# Mutating a nanobody against a TUDOR domain protein

The target is the hypervirulence associated protein TUDOR domain-containing protein from Mucoromycota, possibly a single domain of it.

Target sequence: MPVGKNDIKLGDRVEYHPIGGAPQLSTGVVEEILTETRAAGDTGVIVQASEEEPRIVIKNDNTGKASAYKLTNIEKKL

Starting nanobody, numbered sequentially rather than by an antibody scheme: QVQLQESGGGLVQAGGSLRLSCAASGYDSPIIFMGWYRQAPGKEREFVAAINSRGQIAYADSVKGRFTISRDNAKNTVYLQMNSLKPEDTAVYYCAALTRRSPRELYWGQGTQVTVSS

Co-folded model of the target and the binder:
Amino acid sequence: MPVGKNDIKLGDRVEYHPIGGAPQLSTGVVEEILTETRAAGDTGVIVQASEEEPRIVIKNDNTGKASAYKLTNIEKKL
Amino acid sequence: QVQLQESGGGLVQAGGSLRLSCAASGYDSPIIFMGWYRQAPGKEREFVAAINSRGQIAYADSVKGRFTISRDNAKNTVYLQMNSLKPEDTAVYYCAALTRRSPRELYWGQGTQVTVSS
């Protein structure tokens, strides 16, 4: 059931929870997969990432804005 | 071509201090992120500290309270003040940067050696 890091590729469309632990879902396109801490997304926020805990930058289909998320925020590939 | 020049490395006794500098040049758009990473022999490169164009700062847990990153915006230069140095801080320290035109590809410096003796 959980999406693993090897399941996600650049350009994939995904359904995800923008707020962890909340039921609301959004959809978007995977733009980056980060395995090192650095600035990411449209805001340029420094996000912590590693090979073991990567971060997935997703461009939201409705807003067009990209933000970084944990794998656990991703519900499924579309 | 973005070029990053590190300086300030050297040999220091445990408990000592060093100040690293990284100057950026050759950029064709604003620098939006500058950071320090380090690699000890036989280990993977690890994040140390970084600052973005909005002034957000992040540190690795292993250096919090001992290292301070700062920036001179006028010169696109970042500094890493390293206090209370330990032998485990021994590594090559690399500066890295992102530009607005290339926000997904880190540019890397050649590195500066820091050696902390016990």
């Amino acid at each position: 059931m959980p999406v693993g890091k090897n399941d996600i590729k650049l350009g994939d469309r995904v359904e995800y929870h923008p707020i962890g632990g909340a039921p609301q879902l959004s959809t978007g396109v995977v733009e980056e997969i980060l395995t090192e801490t650095r600035a990411a997304g449209d805001t340029g926020v420094i996000v912590q990432a590693s090979e073991e805990e990567p971060r997935i930058v997703i461009k939201n289909d409705n807003t067009g804005k990209a933000s970084a998320y944990k794998l656990t925020n991703i519900e499924k590939k579309l | 071509q973005v070029q990053l020049q590190e300086s300030g490395g050297g040999l220091v006794q445990a408990g000592g201090s060093l100040r690293l500098s990284c100057a950026a040049s050759g950029y064709d758009s604003p620098i939006i992120f500058m950071g320090w990473y380090r690699q000890a022999p036989g280990k993977e490169r690890e994040f140390v500290a970084a600052i973005n164009s909005r002034g957000q700062i992040a540190y690795a847990d292993s250096v919090k309270g001992r290292f301070t990153i700062s920036r001179d915006n006028a010169k696109n230069t970042v500094y890493l003040q390293m206090n209370s140095l330990k032998p485990e801080d021994t590594a090559v320290y690399y500066c890295a940067a992102l530009t607005r035109r290339s926000p997904r590809e880190l540019y890397w410096g050649q590195g500066t050696q820091v050696t902390v003796s016990s």

All structures and effects described here are unverified predictions from a structural model.

## Alanine in place of Phe33, tryptophan in place of Ser102

Phe33, in the nanobody's CDR1, lies against target Arg38, Ala39 and Ile46; Ser102, in CDR3, has no lasting contact. In silico, affinity improves over the starting design, making this mutant the reference. Ala33 only grazes the target, Trp102 rests on target Glu31, and the pose shifts, bringing binder Ile32 onto target Gly44 and binder Ala50 onto target Ile46. Either the new ring or the reseating could be responsible.

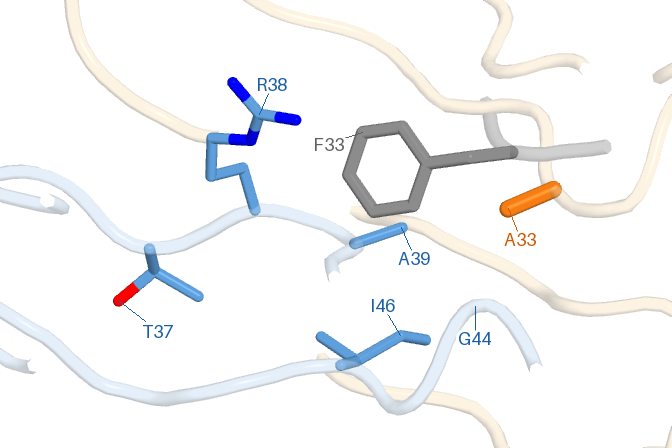
Alanine in place of Phe33 near target Arg38, Ala39 and Ile46, with the old side chain gray, the new one orange and target residues blue. In every panel, a dashed line is a polar contact in that particular model; a bond that most other predictions lack is treated as absent in the text.

## Phenylalanine in place of Asn52, valine in place of Ile57

In CDR2, Asn52 hydrogen-bonds to the backbone of target Gly44, while Ile57 brushes target Ile46. The predicted verdict is a large loss. The model finds no convincing complex. I suspect position 52, since phenylalanine is bulkier and cannot make that bond.

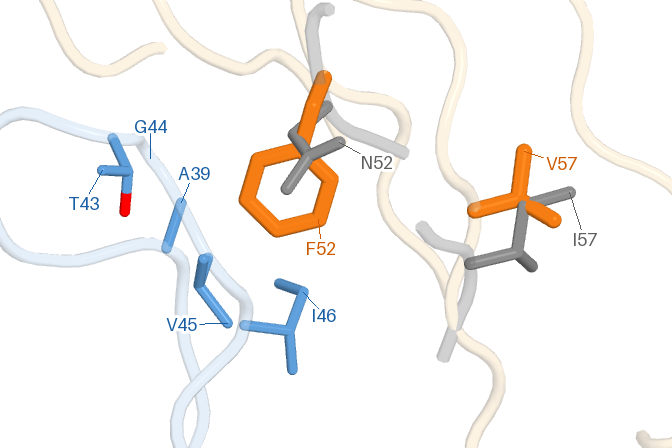
Phenylalanine in place of Asn52 and valine in place of Ile57, near target Gly44 and Ile46.

## Arginine in place of Ala50, isoleucine in place of Leu98

Ala50, in CDR2, touches target Ile46, and Leu98, in CDR3, covers target Ala39 and Ala40. The pair is predicted to hurt binding badly. No reliable pose emerges. A long, charged arginine may not fit against Ile46, though isoleucine's different branching could also matter.

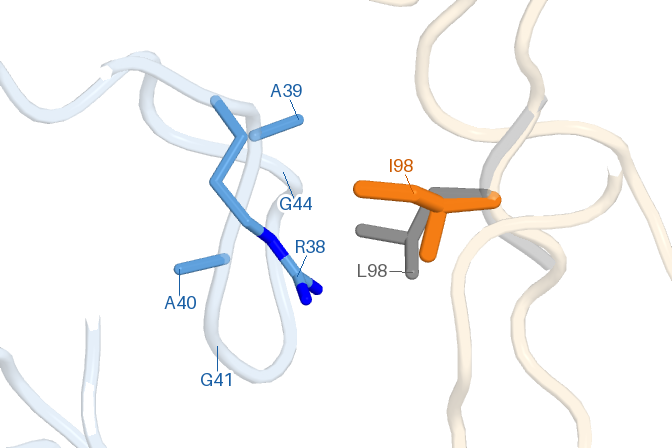
Isoleucine in place of Leu98, overlaid on the reference pose near target Ala39 and Ala40.

## Leucine in place of Gln56

Gln56, in CDR2, leans on target Ile46 and hydrogen-bonds to its backbone. Modelled engagement of the target falls far below the reference. The mutant has no dependable pose. Leucine offers hydrophobic surface but no polar tip, so the hydrogen bond probably matters.

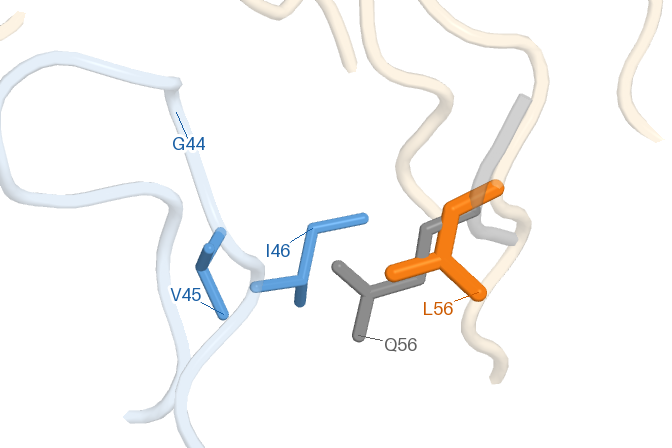
Leucine in place of Gln56, overlaid on the reference pose near target Val45 and Ile46.

## Methionine in place of Ile51, tryptophan in place of Gln56

Ile51, in CDR2, makes only glancing contact with target Ile46, the residue Gln56 bonds to. It would seem that these mutations leave predicted affinity much lower. The model cannot place the nanobody with confidence. A rigid indole is probably a poor substitute for the slender amide, although methionine may contribute.

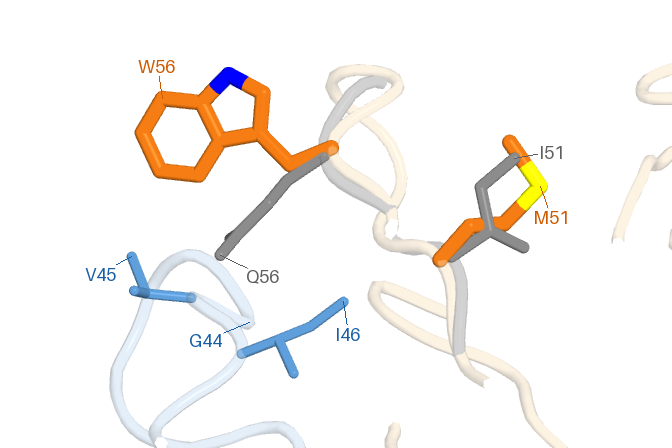
Tryptophan in place of Gln56 and methionine in place of Ile51, overlaid on the reference pose near target Ile46.

## Isoleucine in place of Arg54, proline in place of Leu98

Arg54, in CDR2, rests on target Thr43, and Leu98 on target Ala39 and Ala40. Computed affinity declines steeply from the reference. Ile54 makes no lasting contact, and Pro98 just skims target Arg38 and Ala39. Binder Trp102 gains a backbone hydrogen bond to target Glu31, but binder Arg104 loses its salt bridge there. Lost packing at both mutated sites is the likely cost.

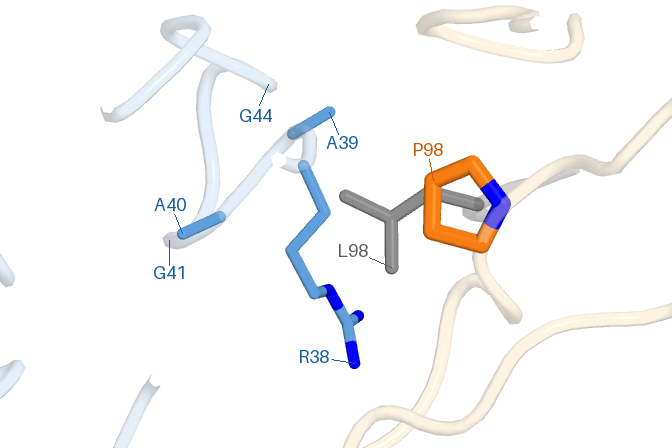
Proline in place of Leu98, near target Arg38, Ala39 and Ala40.

## Glycine in place of Ala50, phenylalanine in place of Arg100

Ala50 sets its methyl against target Ile46, while Arg100, in CDR3, hardly reaches target Asp42. The model's verdict is a heavy loss. No credible complex forms. Glycine may leave a gap and loosen the strand, or the new ring may disturb CDR3; the pair cannot tell us which.

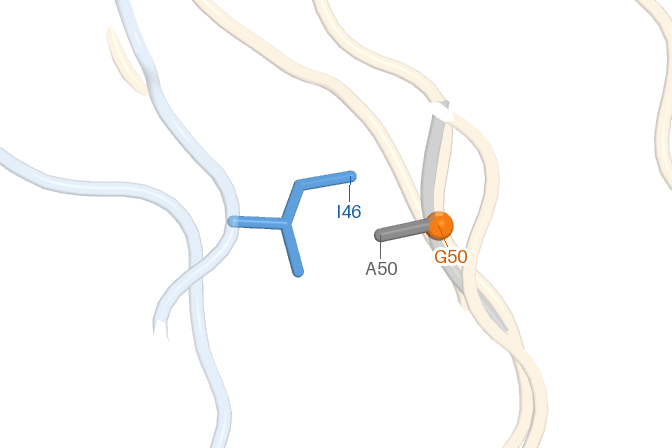
Glycine in place of Ala50, overlaid on the reference pose beside target Ile46.

## Glutamate in place of Leu98, tyrosine in place of Leu106

These CDR3 leucines meet the target at Ala39 and Ala40, and at Arg38, respectively. The change is expected to hurt binding. Glu98 forms a salt bridge with Arg38 and a hydrogen bond to the Ala39 backbone, and Tyr106 still lies on Arg38. However, the Ala40 contact goes, as do the binder's packing on target Gly44 and its bridge to target Glu31. The new polar bonds apparently cannot repay those losses.

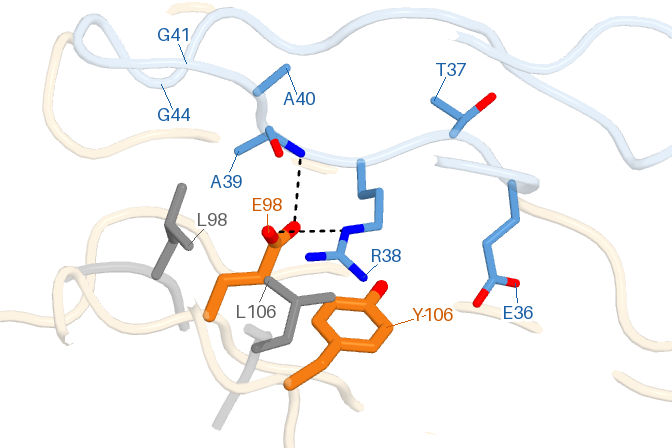
Glutamate in place of Leu98 and tyrosine in place of Leu106, near target Arg38, Ala39 and Ala40.

## Threonine in place of Arg104

Arg104, in CDR3, forms salt bridges with target Glu31 and Asp42, lies against Glu32 and Gly41, and has a backbone hydrogen bond with Arg38. Predicted engagement is sharply reduced from the reference. The model loses the pose, presumably because threonine has neither the reach nor the charge for this acidic cluster.

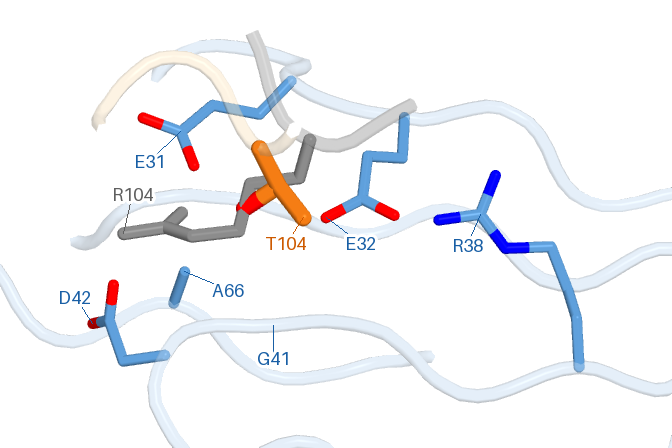
Threonine in place of Arg104, overlaid on the reference pose near target Glu31, Glu32 and Asp42.

## Leucine in place of Ala58, glutamate in place of Leu106

Ala58, in CDR2, touches target Ile46, and Leu106 lies along target Arg38. Together the mutations appear to leave computed affinity lower. Leu58 reaches both Ile46 and target Gln48, but Glu106 scarcely meets Arg38, and binder Arg104 loses its backbone bond to that residue. The contacts point to position 106, where an opposite charge yields no salt bridge.

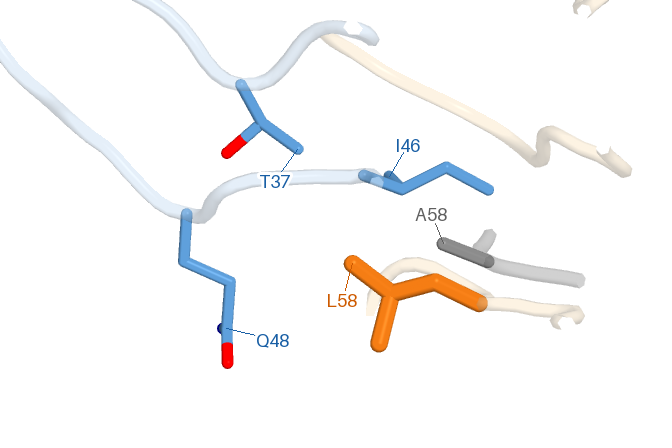
Leucine in place of Ala58, near target Ile46 and Gln48.

## Tryptophan in place of Arg104

Arg104 pairs with the target's Glu31 and Asp42 carboxylates. In silico, this mutant's affinity drops far below the reference. It has no trustworthy pose. With both a small and a large neutral residue faring poorly, positive charge on a flexible chain looks like the requirement.

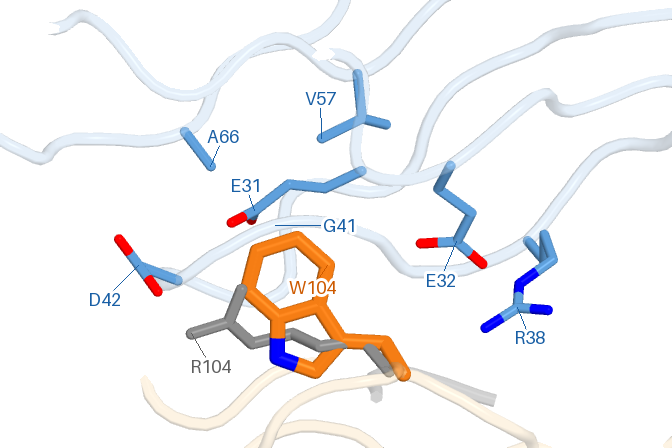
Tryptophan in place of Arg104, near target Glu31, Glu32 and Asp42.

## Leucine in place of Ala58, phenylalanine in place of Leu98

Ala58 contacts target Ile46, and Leu98 contacts target Ala39 and Ala40. The predicted verdict is a large gain, and this mutant becomes the reference. Leu58 stays on Ile46, while Phe98 covers both alanines and extends to target Gly44. Binder Arg100 also gains a hydrogen bond to the backbone of target Asp42. A flat ring plausibly suits a surface of such small residues, though the two mutations share the credit.

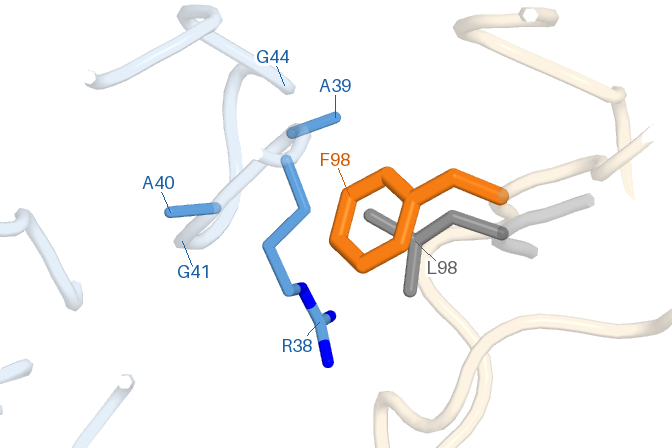
Phenylalanine in place of Leu98, near target Ala39, Ala40 and Gly44.

## Arginine in place of Gln56, alanine in place of Phe98

Gln56 bonds to the backbone of target Ile46, and Phe98 spans target Ala39, Ala40 and Gly44. This change is predicted to hurt binding severely. No well-defined complex remains. Alanine cannot cover the ring's footprint, and arginine may be too long for the backbone bond; either could suffice.

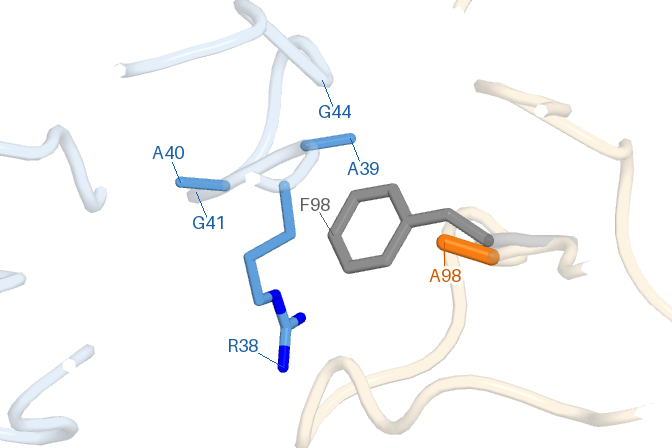
Alanine in place of Phe98, overlaid on the reference pose near target Ala39, Ala40 and Gly44.

## Threonine in place of Arg54, arginine in place of Phe98

Arg54 now only brushes target Thr43, whereas Phe98 sits on the target's alanine and glycine patch. Modelled engagement is greatly reduced from the reference. Thr54 has no lasting contact. Arg98 bridges to target Glu32 and bonds to the backbone of Ala39 and Gly41, but comes close to the positive Arg38, while binder Arg104 loses its own Glu32 bridge. Repulsion, competition for the acid and lost ring packing probably outweigh the new bonds.

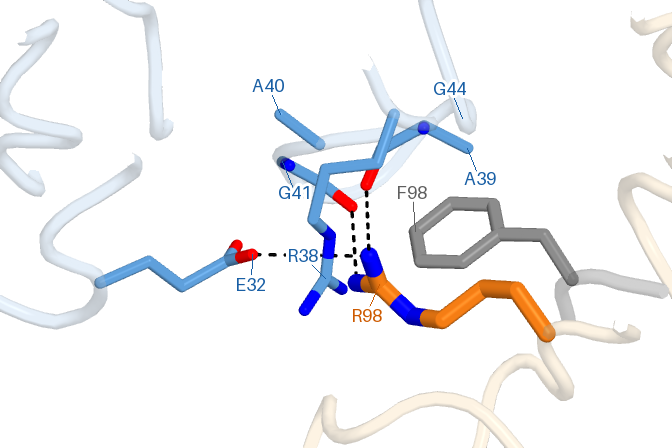
Arginine in place of Phe98, near target Glu32, Arg38, Ala39 and Gly41.

## Glycine in place of Arg100

Arg100 hydrogen-bonds to the backbone of target Asp42. It would seem that glycine leaves predicted affinity higher, so this mutant is the new reference. Gly100 only grazes target Gly41 and Asp42. Binder Ile32 picks up target Thr43, and binder Trp102 lets go of target Glu32. The contacts do not really explain the gain; perhaps CDR3 settles more easily around a glycine.

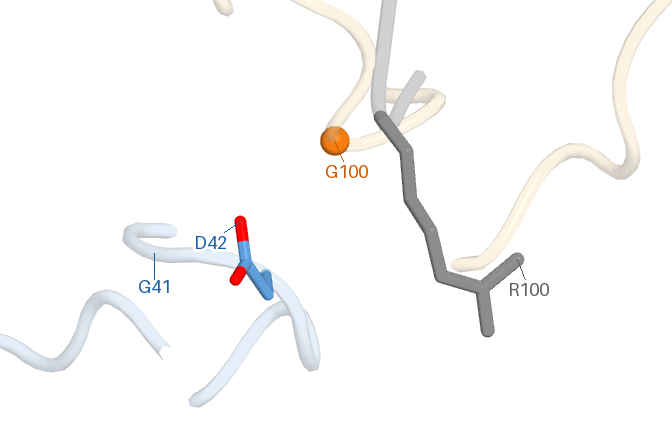
Glycine in place of Arg100, near target Gly41 and Asp42.

## Serine in place of Leu58

In the current reference, Leu58 lies against target Ile46 and Gln48. Computed affinity declines with serine. Ser58 keeps Ile46 but not Gln48, and binder Asn52 also slips off Ile46. This single mutation suggests that leucine's hydrophobic bulk contributes in its own right.

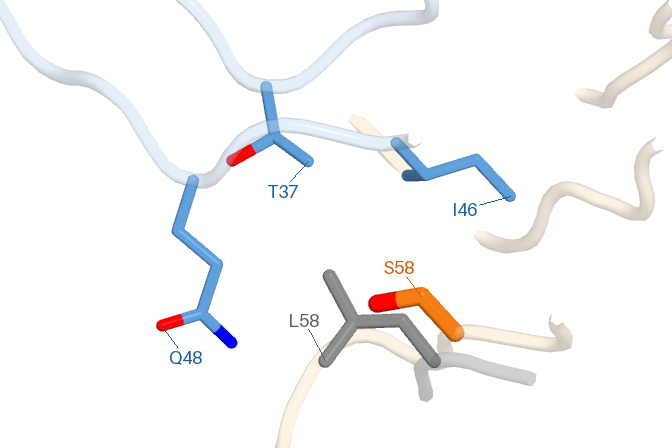
Serine in place of Leu58, near target Ile46 and Gln48.

## Proline in place of Ala33, tyrosine in place of Phe98

Ala33 lightly touches target Ala39 and Gly44, both of which Phe98 covers along with Ala40. The modelled verdict is a large loss. The pose becomes unreliable. Proline may distort the strand, or the tyrosine hydroxyl may lack room, so tyrosine alone cannot be blamed.

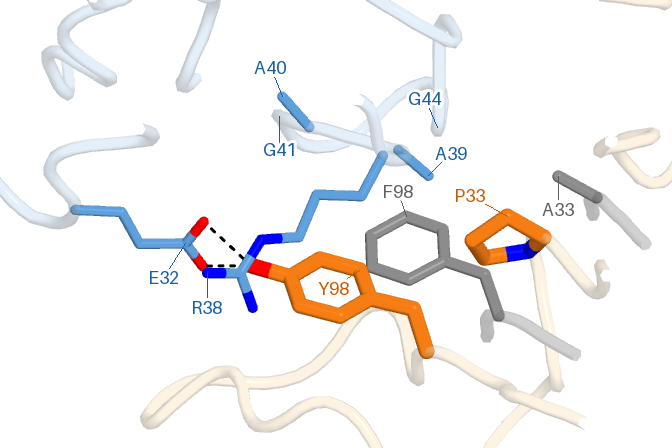
Tyrosine in place of Phe98 and proline in place of Ala33, near target Ala39, Ala40 and Gly44.

## Glutamate in place of Gln56

The amide of Gln56 hydrogen-bonds to the backbone of target Ile46. The change is predicted to hurt binding. Glu56 only skims target Val45 and Ile46, and the bond is gone. Glutamate has nearly the same shape but cannot donate a hydrogen bond, which suggests a need for a donor or an intolerance of charge.

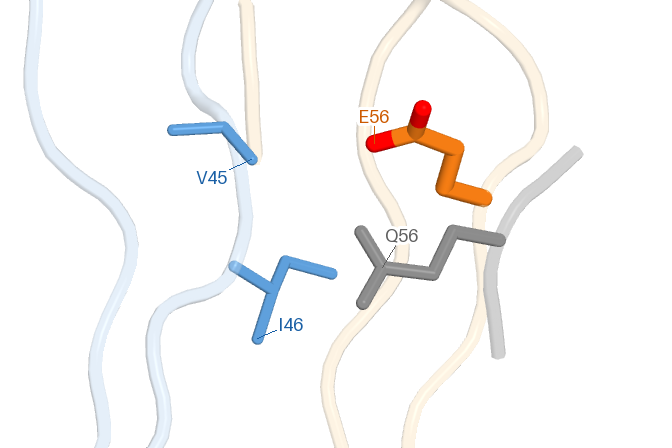
Glutamate in place of Gln56, near target Val45 and Ile46.

## Glycine in place of Gln56

Gln56 provides both packing and a hydrogen bond at target Ile46. Predicted engagement is reduced relative to the reference. Gly56 makes only faint contact with Ile46. Removing the side chain costs less than substituting leucine did in an earlier reference, so a mismatched group may be worse here than none.

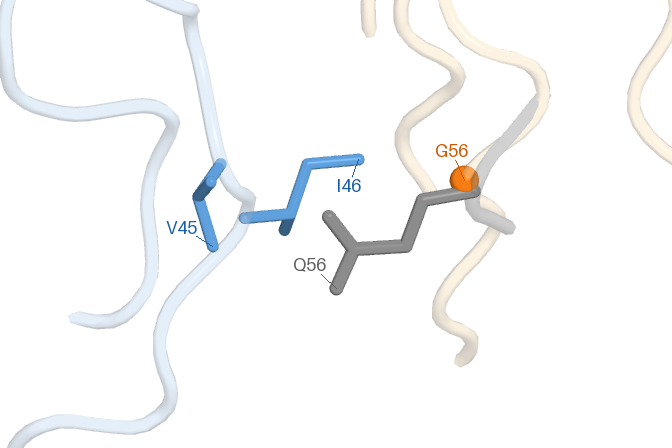
Glycine in place of Gln56, near target Val45 and Ile46.

## The final design and what the target wants

The best design overall is the mutant with glycine in place of Arg100, which also carries Ala33, Leu58, Phe98 and Trp102. It is predicted to bind far better than the starting nanobody, with a confidently modelled interface.

Final sequence: QVQLQESGGGLVQAGGSLRLSCAASGYDSPIIAMGWYRQAPGKEREFVAAINSRGQILYADSVKGRFTISRDNAKNTVYLQMNSLKPEDTAVYYCAAFTGRWPRELYWGQGTQVTVSS

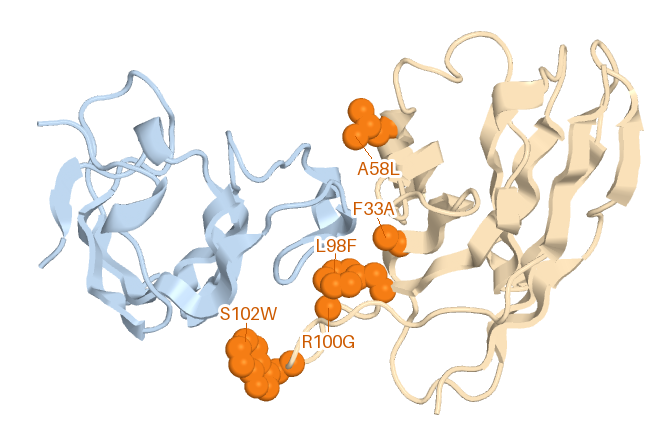
The final complex, with the target pale blue, the nanobody pale orange and side chains that differ from the start shown as orange spheres.

The predictions favor a nonpolar cover for the target's stretch from Ala39 to Ile46. Binder Phe98 lies over Ala39, Ala40 and Gly44, with Ile32 on Thr43 and Gly44, while a small Ala50 and a larger Leu58 meet Ile46. Neutral amides at binder positions 52 and 56 supply hydrogen bonds to the backbone of target Gly44 and Ile46, and nothing tried at 56 matches glutamine.

For the target's acidic Glu31, Glu32 and Asp42, the model favors arginine at binder position 104, with Trp102 resting on Glu31 and glycine preferred to arginine at 100. Binder Leu106 lies along target Arg38. In the binder's framework, which was never varied, Tyr37 and Phe47 hold target Thr37, and Arg45 pairs with target Glu36.

The predictions argue against replacing binder Arg104 or Gln56, or putting serine at 58. Less firmly, since these mutations came in pairs, they disfavor charged or small residues at 98, arginine or glycine at 50, an aromatic ring at 52 and glutamate at 106. Extra salt bridges do not appear to compensate for lost packing on this target.